Nanobody design against a Pseudomonas CdiI immunity protein

The binder covers a mostly helical surface of a CdiI immunity protein domain-containing protein from Pseudomonas, where hydrophobic side chains lie among charged ones. All structures and changes in binding described here are computed, not measured.

Target sequence: MNKDYPKLQQFLSGYFNQDWVDEYSNADEVIANYLSEAPAETIELTKLELAKLIFANLPEPQLQNLLFLEIGCGYYYPHKWPSGTLWLNHIFRKLDKHSPNITK

Starting nanobody: DVQLQESGGGLVQAGGSLRLSCAASGSGAFDYVAGWWRQAPGKEREFVARIDNGRNTKLADSVKGRFTISIDSAENTLALQMNRLKPEDTAVYYCFAFVDIFYWGQGTQVTVSS

A model of the two together, with the target as the first chain:
Amino acid sequence: MNKDYPKLQQFLSGYFNQDWVDEYSNADEVIANYLSEAPAETIELTKLELAKLIFANLPEPQLQNLLFLEIGCGYYYPHKWPSGTLWLNHIFRKLDKHSPNITK
Amino acid sequence: DVQLQESGGGLVQAGGSLRLSCAASGSGAFDYVAGWWRQAPGKEREFVARIDNGRNTKLADSVKGRFTISIDSAENTLALQMNRLKPEDTAVYYCFAFVDIFYWGQGTQVTVSS
Repeated sequence: MNKDYPKLQQFLSGYFNQDWVDEYSNADEVIANYLSEAPAETIELTKLELAKLIFANLPEPQLQNLLFLEIGCGYYYPHKWPSGTLWLNHIFRKLDKHSPNITK
Repeated sequence: DVQLQESGGGLVQAGGSLRLSCAASGSGAFDYVAGWWRQAPGKEREFVARIDNGRNTKLADSVKGRFTISIDSAENTLALQMNRLKPEDTAVYYCFAFVDIFYWGQGTQVTVSS
């Protein structure tokens, strides 16, 4: 349905499917598994689409309609996050920090 | 929180150059992820360029070879050098920085006349 965010939709609807709680203890584990499985090119496109959606600055009701009804994300982020925008920023940080940084 | 302020926009003939600048309130705003988006009339906003960790750059295909993104440490500003401008580059240009969340400015108009 939503043609503006195809890579983000593949991530959110595929990894946060209706049964995700059977495989993962929390949402950050889902994000980590996506990072371990997805090609780097796909992750970069998802990050770009995340930034595009955040920059659209949708009011919370419209953002929830997009994420839950149009994209089909199966994670009810309002349980832990004050807004969808804050949760999307958190996802971006997680995806961006996966870059192959040489750490201590 | 972080406030971003663009400058350097204006009217330029096709083939010309412009340099956009973005100043941030407080130091360190450009240390992680920073860059530029643009929005042409009647179009969706689109990515232009970013710089990660002050060194790793990525540009949109449409501007590669013509635009350069940089951080000016002496001025504490993010810059976008735009060369060989085309009418298709006409847009409002927004700088952004990701610190704890995305921040962006109100934009600066670039108009390229043929």

Numbering is sequential along each chain rather than by an antibody scheme. The binder's framework residues Trp37, Arg45, Phe47, Tyr94 and Trp104 together cover target Leu48, Ala51, Lys52, Ile54 and Phe55. CDR3 lies against target Asn89, Phe92 and Arg93, and CDR1 reaches Asp96 and Lys97. Each variant is made from the running best and compared with it.

With D100S in CDR3, predicted binding goes down sharply. Binder Asp100 makes a backbone hydrogen bond to target Arg93, while the serine variant has no reliably modelled pose. Serine could keep a backbone bond, so the acidic side chain may matter, perhaps by complementing the arginine or shaping the loop.

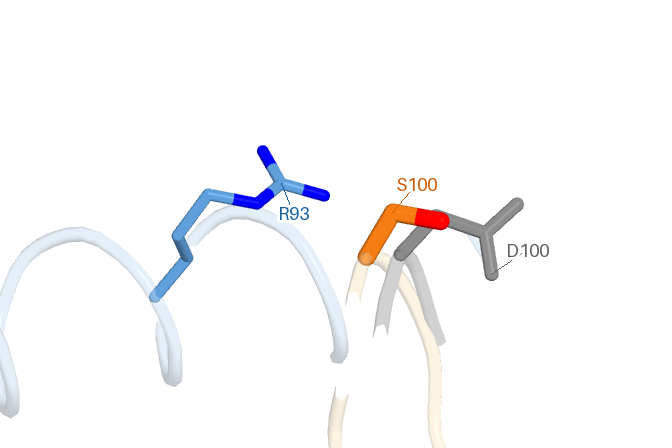
D100S beside target Arg93, with the old side chain in gray, the new one in orange and target residues in blue. Only one of the repeated predictions is pictured each time, with dashes for its possible hydrogen bonds; the text follows the consensus of the predictions, so the two can differ.

The sequence containing Y32F and R50E is predicted to bind much more loosely. In CDR1, Tyr32 hydrogen-bonds to target Asp96 and rests against Asp96 and Lys97. In CDR2, Arg50 forms a salt bridge with target Glu44 and sits near Lys47. The pair removes a hydroxyl and reverses a charge, leaving the pose uncertain, and this variant cannot separate the two effects.

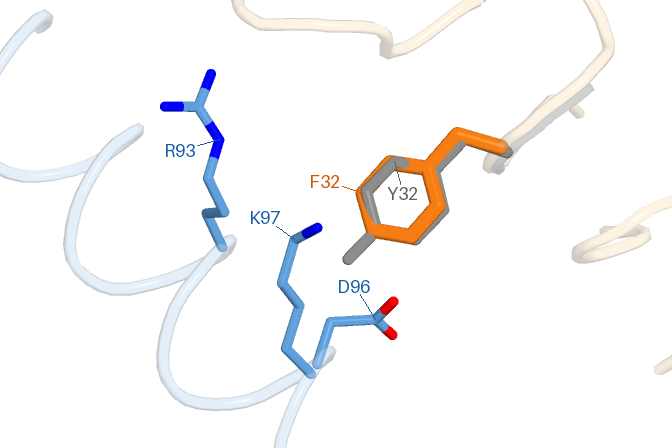
Y32F laid onto the earlier pose, with target Arg93, Asp96 and Lys97.

For predicted binding, R50E alone is very harmful. No dependable pose emerges, so the charge reversal suffices without Y32F. Glutamate might suit target Lys47, but it probably turns attraction to target Glu44 into repulsion.

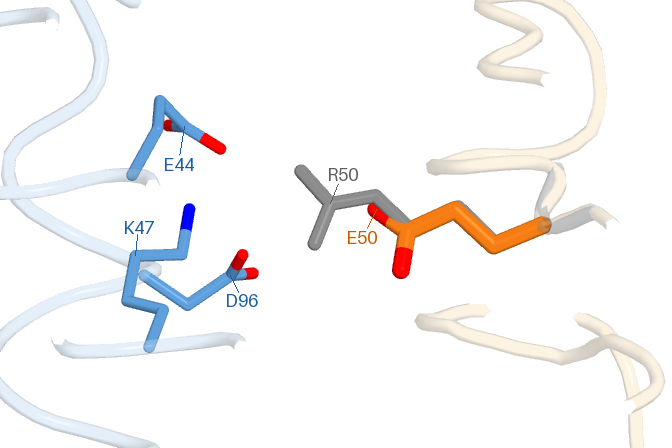
R50E laid onto the earlier pose, with target Glu44, Lys47 and Asp96.

Given F98E and F102Y in CDR3, the variant is expected to fall far short of the running best. Phe98 lies against target Phe92 and Arg93. Phe102 touches target Ala51, Ile54 and Phe92 and makes a backbone hydrogen bond to Asn89. Both mutations bring polar groups into largely hydrophobic contacts, and either could explain why the variant cannot be placed with confidence.

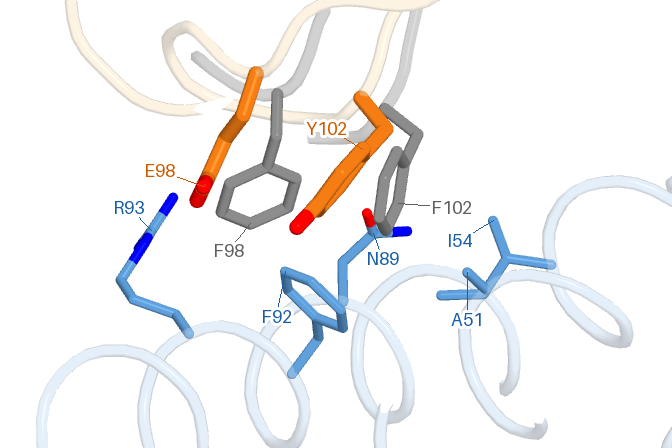
F98E and F102Y laid onto the earlier pose, with target Ala51, Ile54, Asn89, Phe92 and Arg93.

When D100L is introduced, the modelled complex is much weaker. Its pose is too uncertain to show whether the backbone bond to target Arg93 survives. Leucine is close to aspartate in shape, which suggests that shape alone is not enough here.

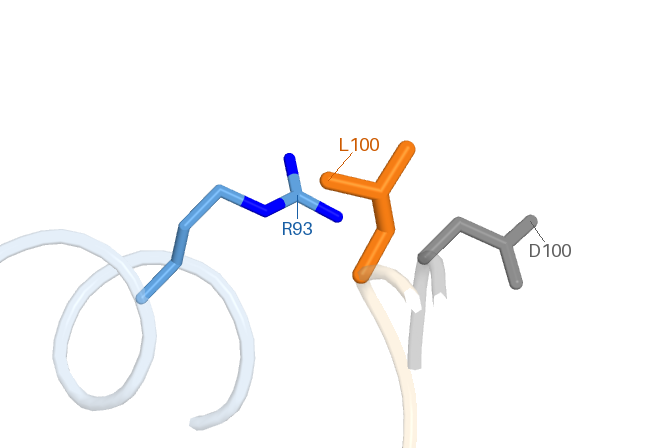
D100L laid onto the earlier pose, with target Arg93.

The F98Y variant loses a great deal of predicted affinity. The ring that meets target Phe92 and Arg93 is retained, yet there is no convincing pose. The added hydroxyl may be crowded, or buried without a partner.

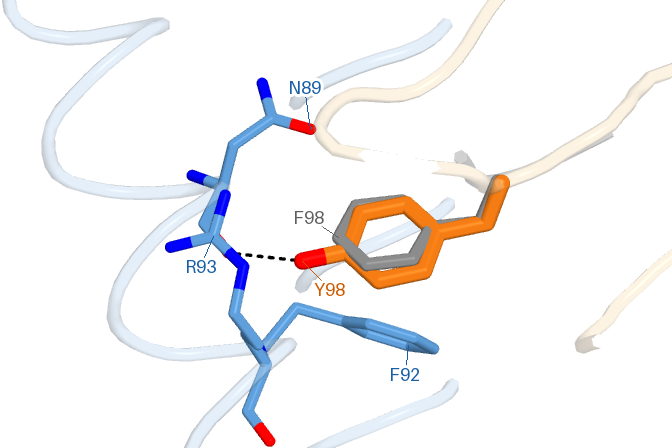
F98Y with target Asn89, Phe92 and Arg93.

With I101L in CDR3, predicted binding goes down. Ile101 rests on target Asn89, whereas the leucine variant has no trustworthy pose. The mutation only moves a branch in the side chain, and the contacts do not explain the loss.

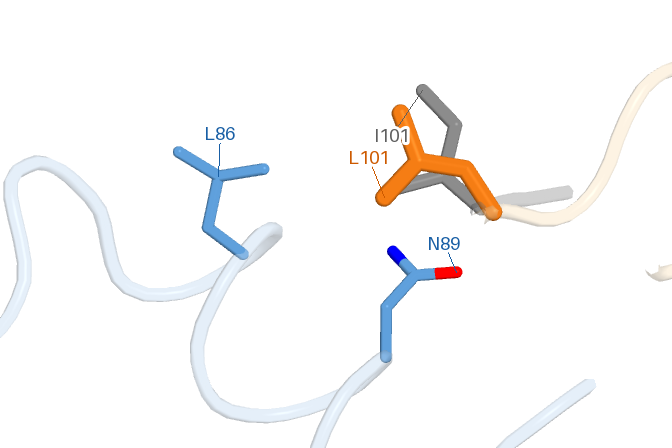
I101L with target Leu86 and Asn89.

The sequence containing Y32F and D52L is expected to bind far more loosely. Asp52 in CDR2 sits near target Asp96, so leucine would remove a like-charge pairing, but phenylalanine gives up Tyr32's hydrogen bond to that same residue. The pose is unresolved, and neither mutation can be singled out.

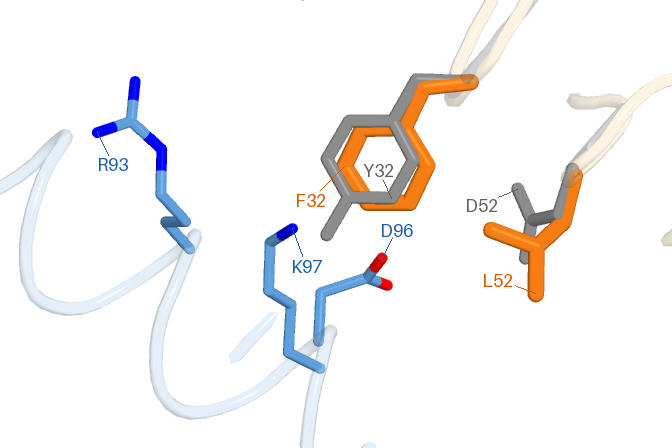
Y32F and D52L laid onto the earlier pose, with target Arg93, Asp96 and Lys97.

In the model, D100F is very harmful to binding. An aromatic ring could in principle stack on target Arg93, but no reliable arrangement replaces the one with Asp100. Small polar, aliphatic and aromatic replacements all lack the negative charge, a plausible common cause.

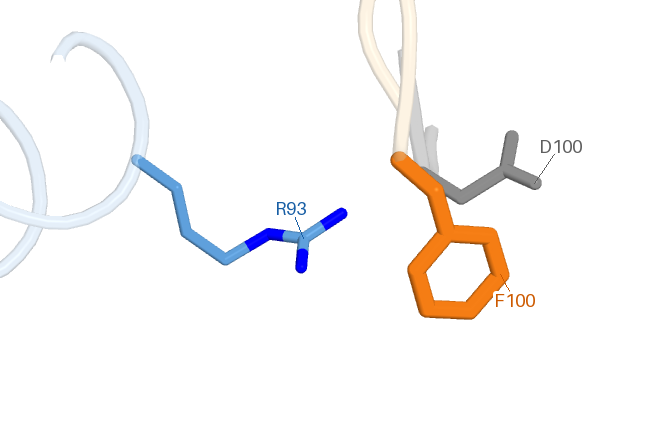
D100F laid onto the earlier pose, with target Arg93.

Given R55G in CDR2, the variant is expected to surpass the running best. Neither residue touches the target consistently, but binder Asp52 no longer sits close to target Asp96. Glycine may let the loop adjust and ease that repulsion. R55G is carried forward.

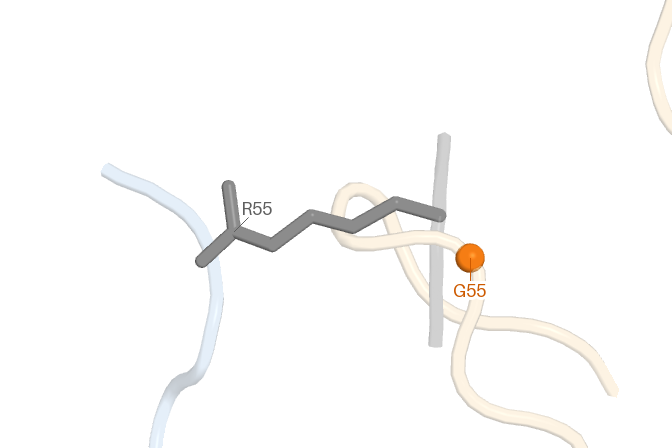
R55G, with no target residue close enough to be drawn.

When G54A and F102Q are introduced, the predicted complex is far weaker, with no well-defined pose. Gly54 in CDR2 has no steady target contact, though alanine could strain the loop. Glutamine replaces the ring that meets target Ala51, Ile54 and Phe92 with a polar chain. That seems the likelier cause, but it is not isolated.

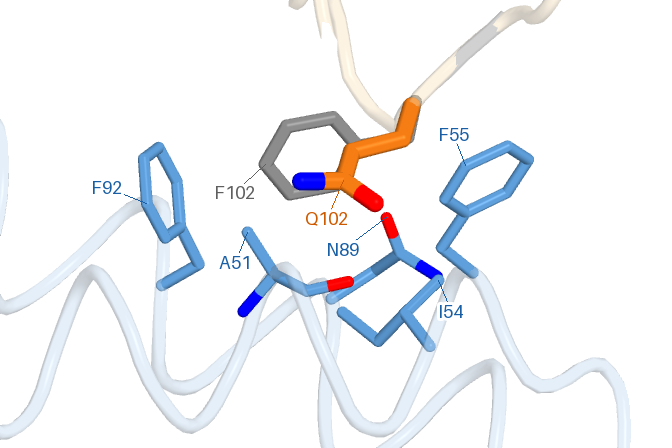
F102Q laid onto the earlier pose, with target Ala51, Ile54, Phe55, Asn89 and Phe92.

The variant with V33K and F102Y loses much of its predicted affinity. Val33 in CDR1 only grazes target Asp96. Lysine might pair with that acid, but no credible pose supports this. Either the long charged chain or a hydroxyl in the hydrophobic site of Phe102 could be responsible.

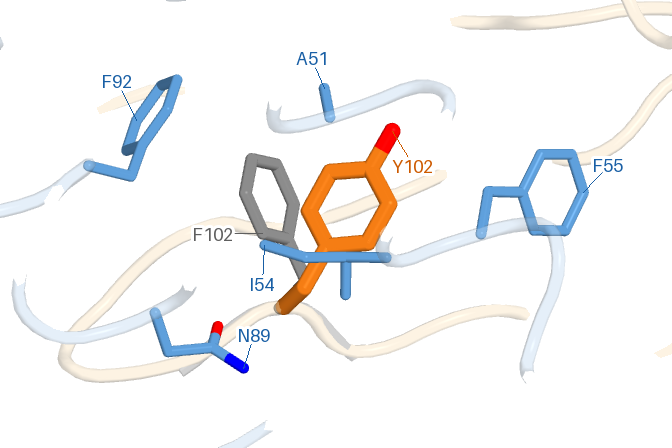
F102Y laid onto the earlier pose, with target Ala51, Ile54, Phe55, Asn89 and Phe92.

With N53H and F102P, predicted binding drops steeply and the pose becomes unreliable. Asn53 in CDR2 just brushes target Lys104. Proline removes the ring of Phe102 and the backbone NH, which may be needed for the bond to target Asn89. The histidine's share is unknown.

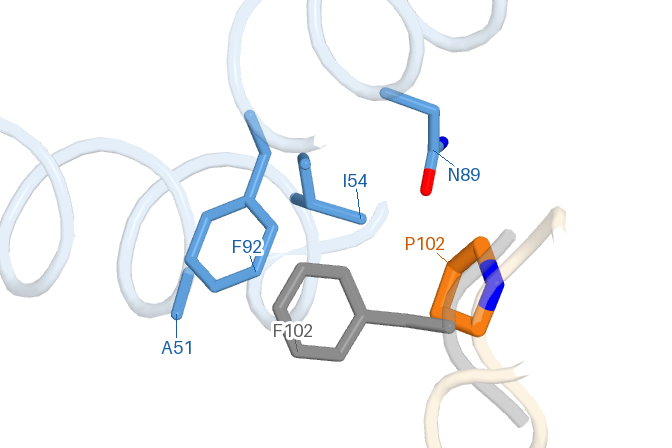
F102P laid onto the earlier pose, with target Ala51, Ile54, Asn89 and Phe92.

The sequence containing V33L is predicted to bind more tightly. Where valine makes only a glancing contact with target Asp96, leucine reaches target Phe92. The longer nonpolar chain probably extends the hydrophobic cover that Phe98 and Phe102 give this ring. V33L is carried forward.

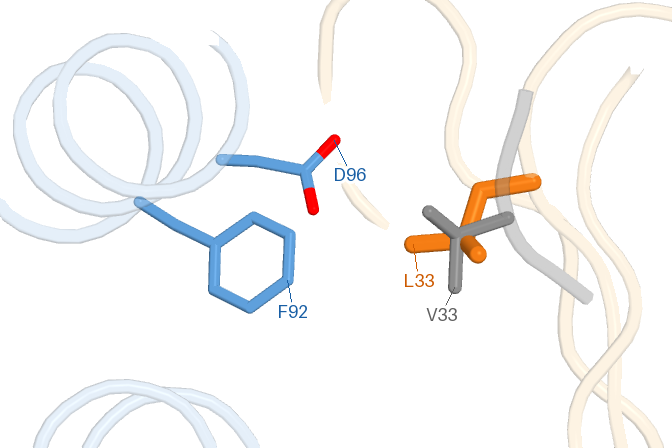
V33L with target Phe92 and Asp96.

For predicted binding, D52R with N56S in CDR2 is beneficial. Asp52 has no steady contact in the running best, whereas Arg52 forms a salt bridge with target Asp96, though it also lies near Lys47. Position 56 stays off the target with either residue. Binder Arg50 loses both its bridge to target Glu44 and its proximity to Lys47, so that bridge appears dispensable in this setting. The new bridge is a likely source of the gain, but the mutations are not tested separately. Both are carried forward.

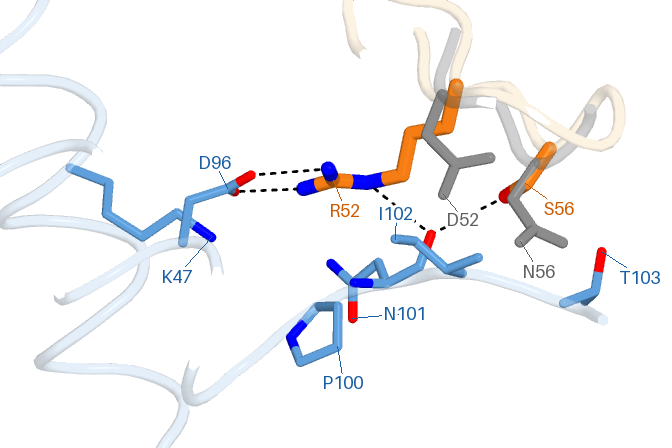
D52R and N56S with target Lys47, Asp96 and Pro100 through Thr103.

Given I101L on this updated background, the variant is expected to roughly equal the running best. Leucine keeps the contact with target Asn89 and adds Leu86, while binder Arg45 loses its hydrogen bond to the backbone of target Phe55. These changes may cancel, and the contrast with the earlier I101L result suggests that context matters. Ile101 stays.

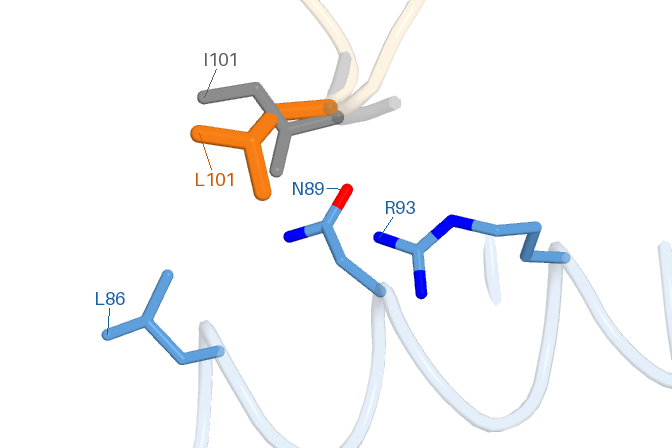
I101L with target Leu86, Asn89 and Arg93.

When F102V is introduced, the modelled complex is much weaker and its pose is in doubt. Valine is hydrophobic but probably too short to span target Ala51, Ile54 and Phe92 as the ring does. Here the loss can be assigned to position 102 alone.

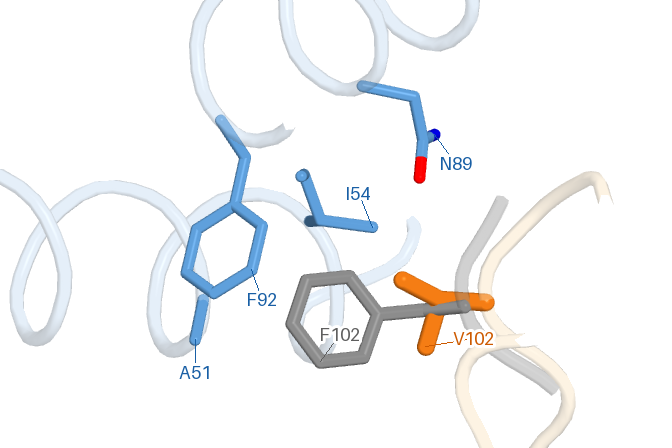
F102V laid onto the earlier pose, with target Ala51, Ile54, Asn89 and Phe92.

The F98V variant loses predicted affinity. Valine only skims target Phe92 and Arg93, which phenylalanine presses against. Binder Tyr32 also loses its packing against target Asp96, and Arg45 its hydrogen bond to target Phe55, suggesting that the ring helps seat the wider interface.

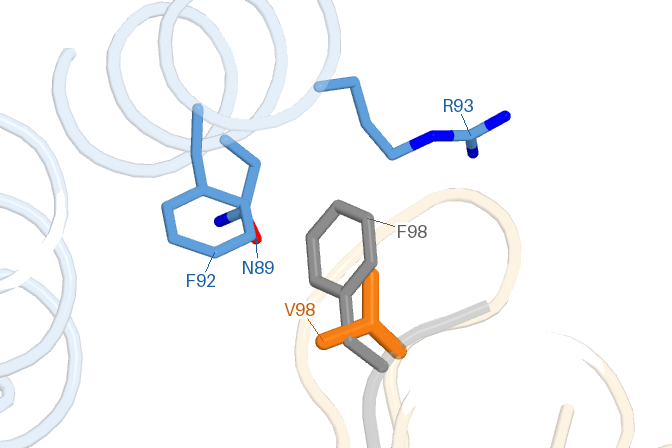
F98V with target Asn89, Phe92 and Arg93.

The best design overall carries V33L, D52R, R55G and N56S. It is predicted to bind far better than the start, with a confidently modelled interface.

Final nanobody: DVQLQESGGGLVQAGGSLRLSCAASGSGAFDYLAGWWRQAPGKEREFVARIRNGGSTKLADSVKGRFTISIDSAENTLALQMNRLKPEDTAVYYCFAFVDIFYWGQGTQVTVSS

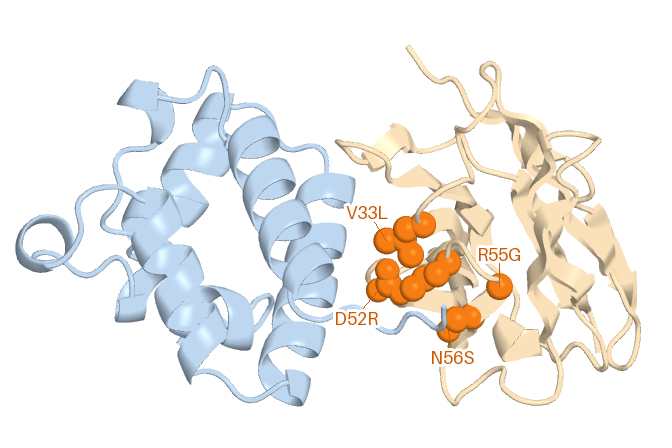
The final complex, with the target in pale blue, the binder in pale orange and side chains that differ from the start as orange spheres.

The predictions favor hydrophobic cover over target Phe92 and its neighbors, supplied by phenylalanine at binder positions 98 and 102 and leucine at 33. Around target Arg93 and Asp96, they favor aspartate at binder position 100 and designs with a hydrogen bond from Tyr32 and a salt bridge from Arg52, although neither Tyr32 nor Arg52 is tested alone. Glycine is preferred to arginine at 55, and isoleucine is the safer choice at 101. The framework contacts around target Phe55 persist, but their residues are never varied.

The predictions argue against shrinking either CDR3 phenylalanine, adding a hydroxyl at 98, replacing Asp100 with a neutral residue, or putting glutamate at binder position 50 near target Glu44. Polar residues and proline at 102 also look unfavorable, though that evidence comes only from paired mutations.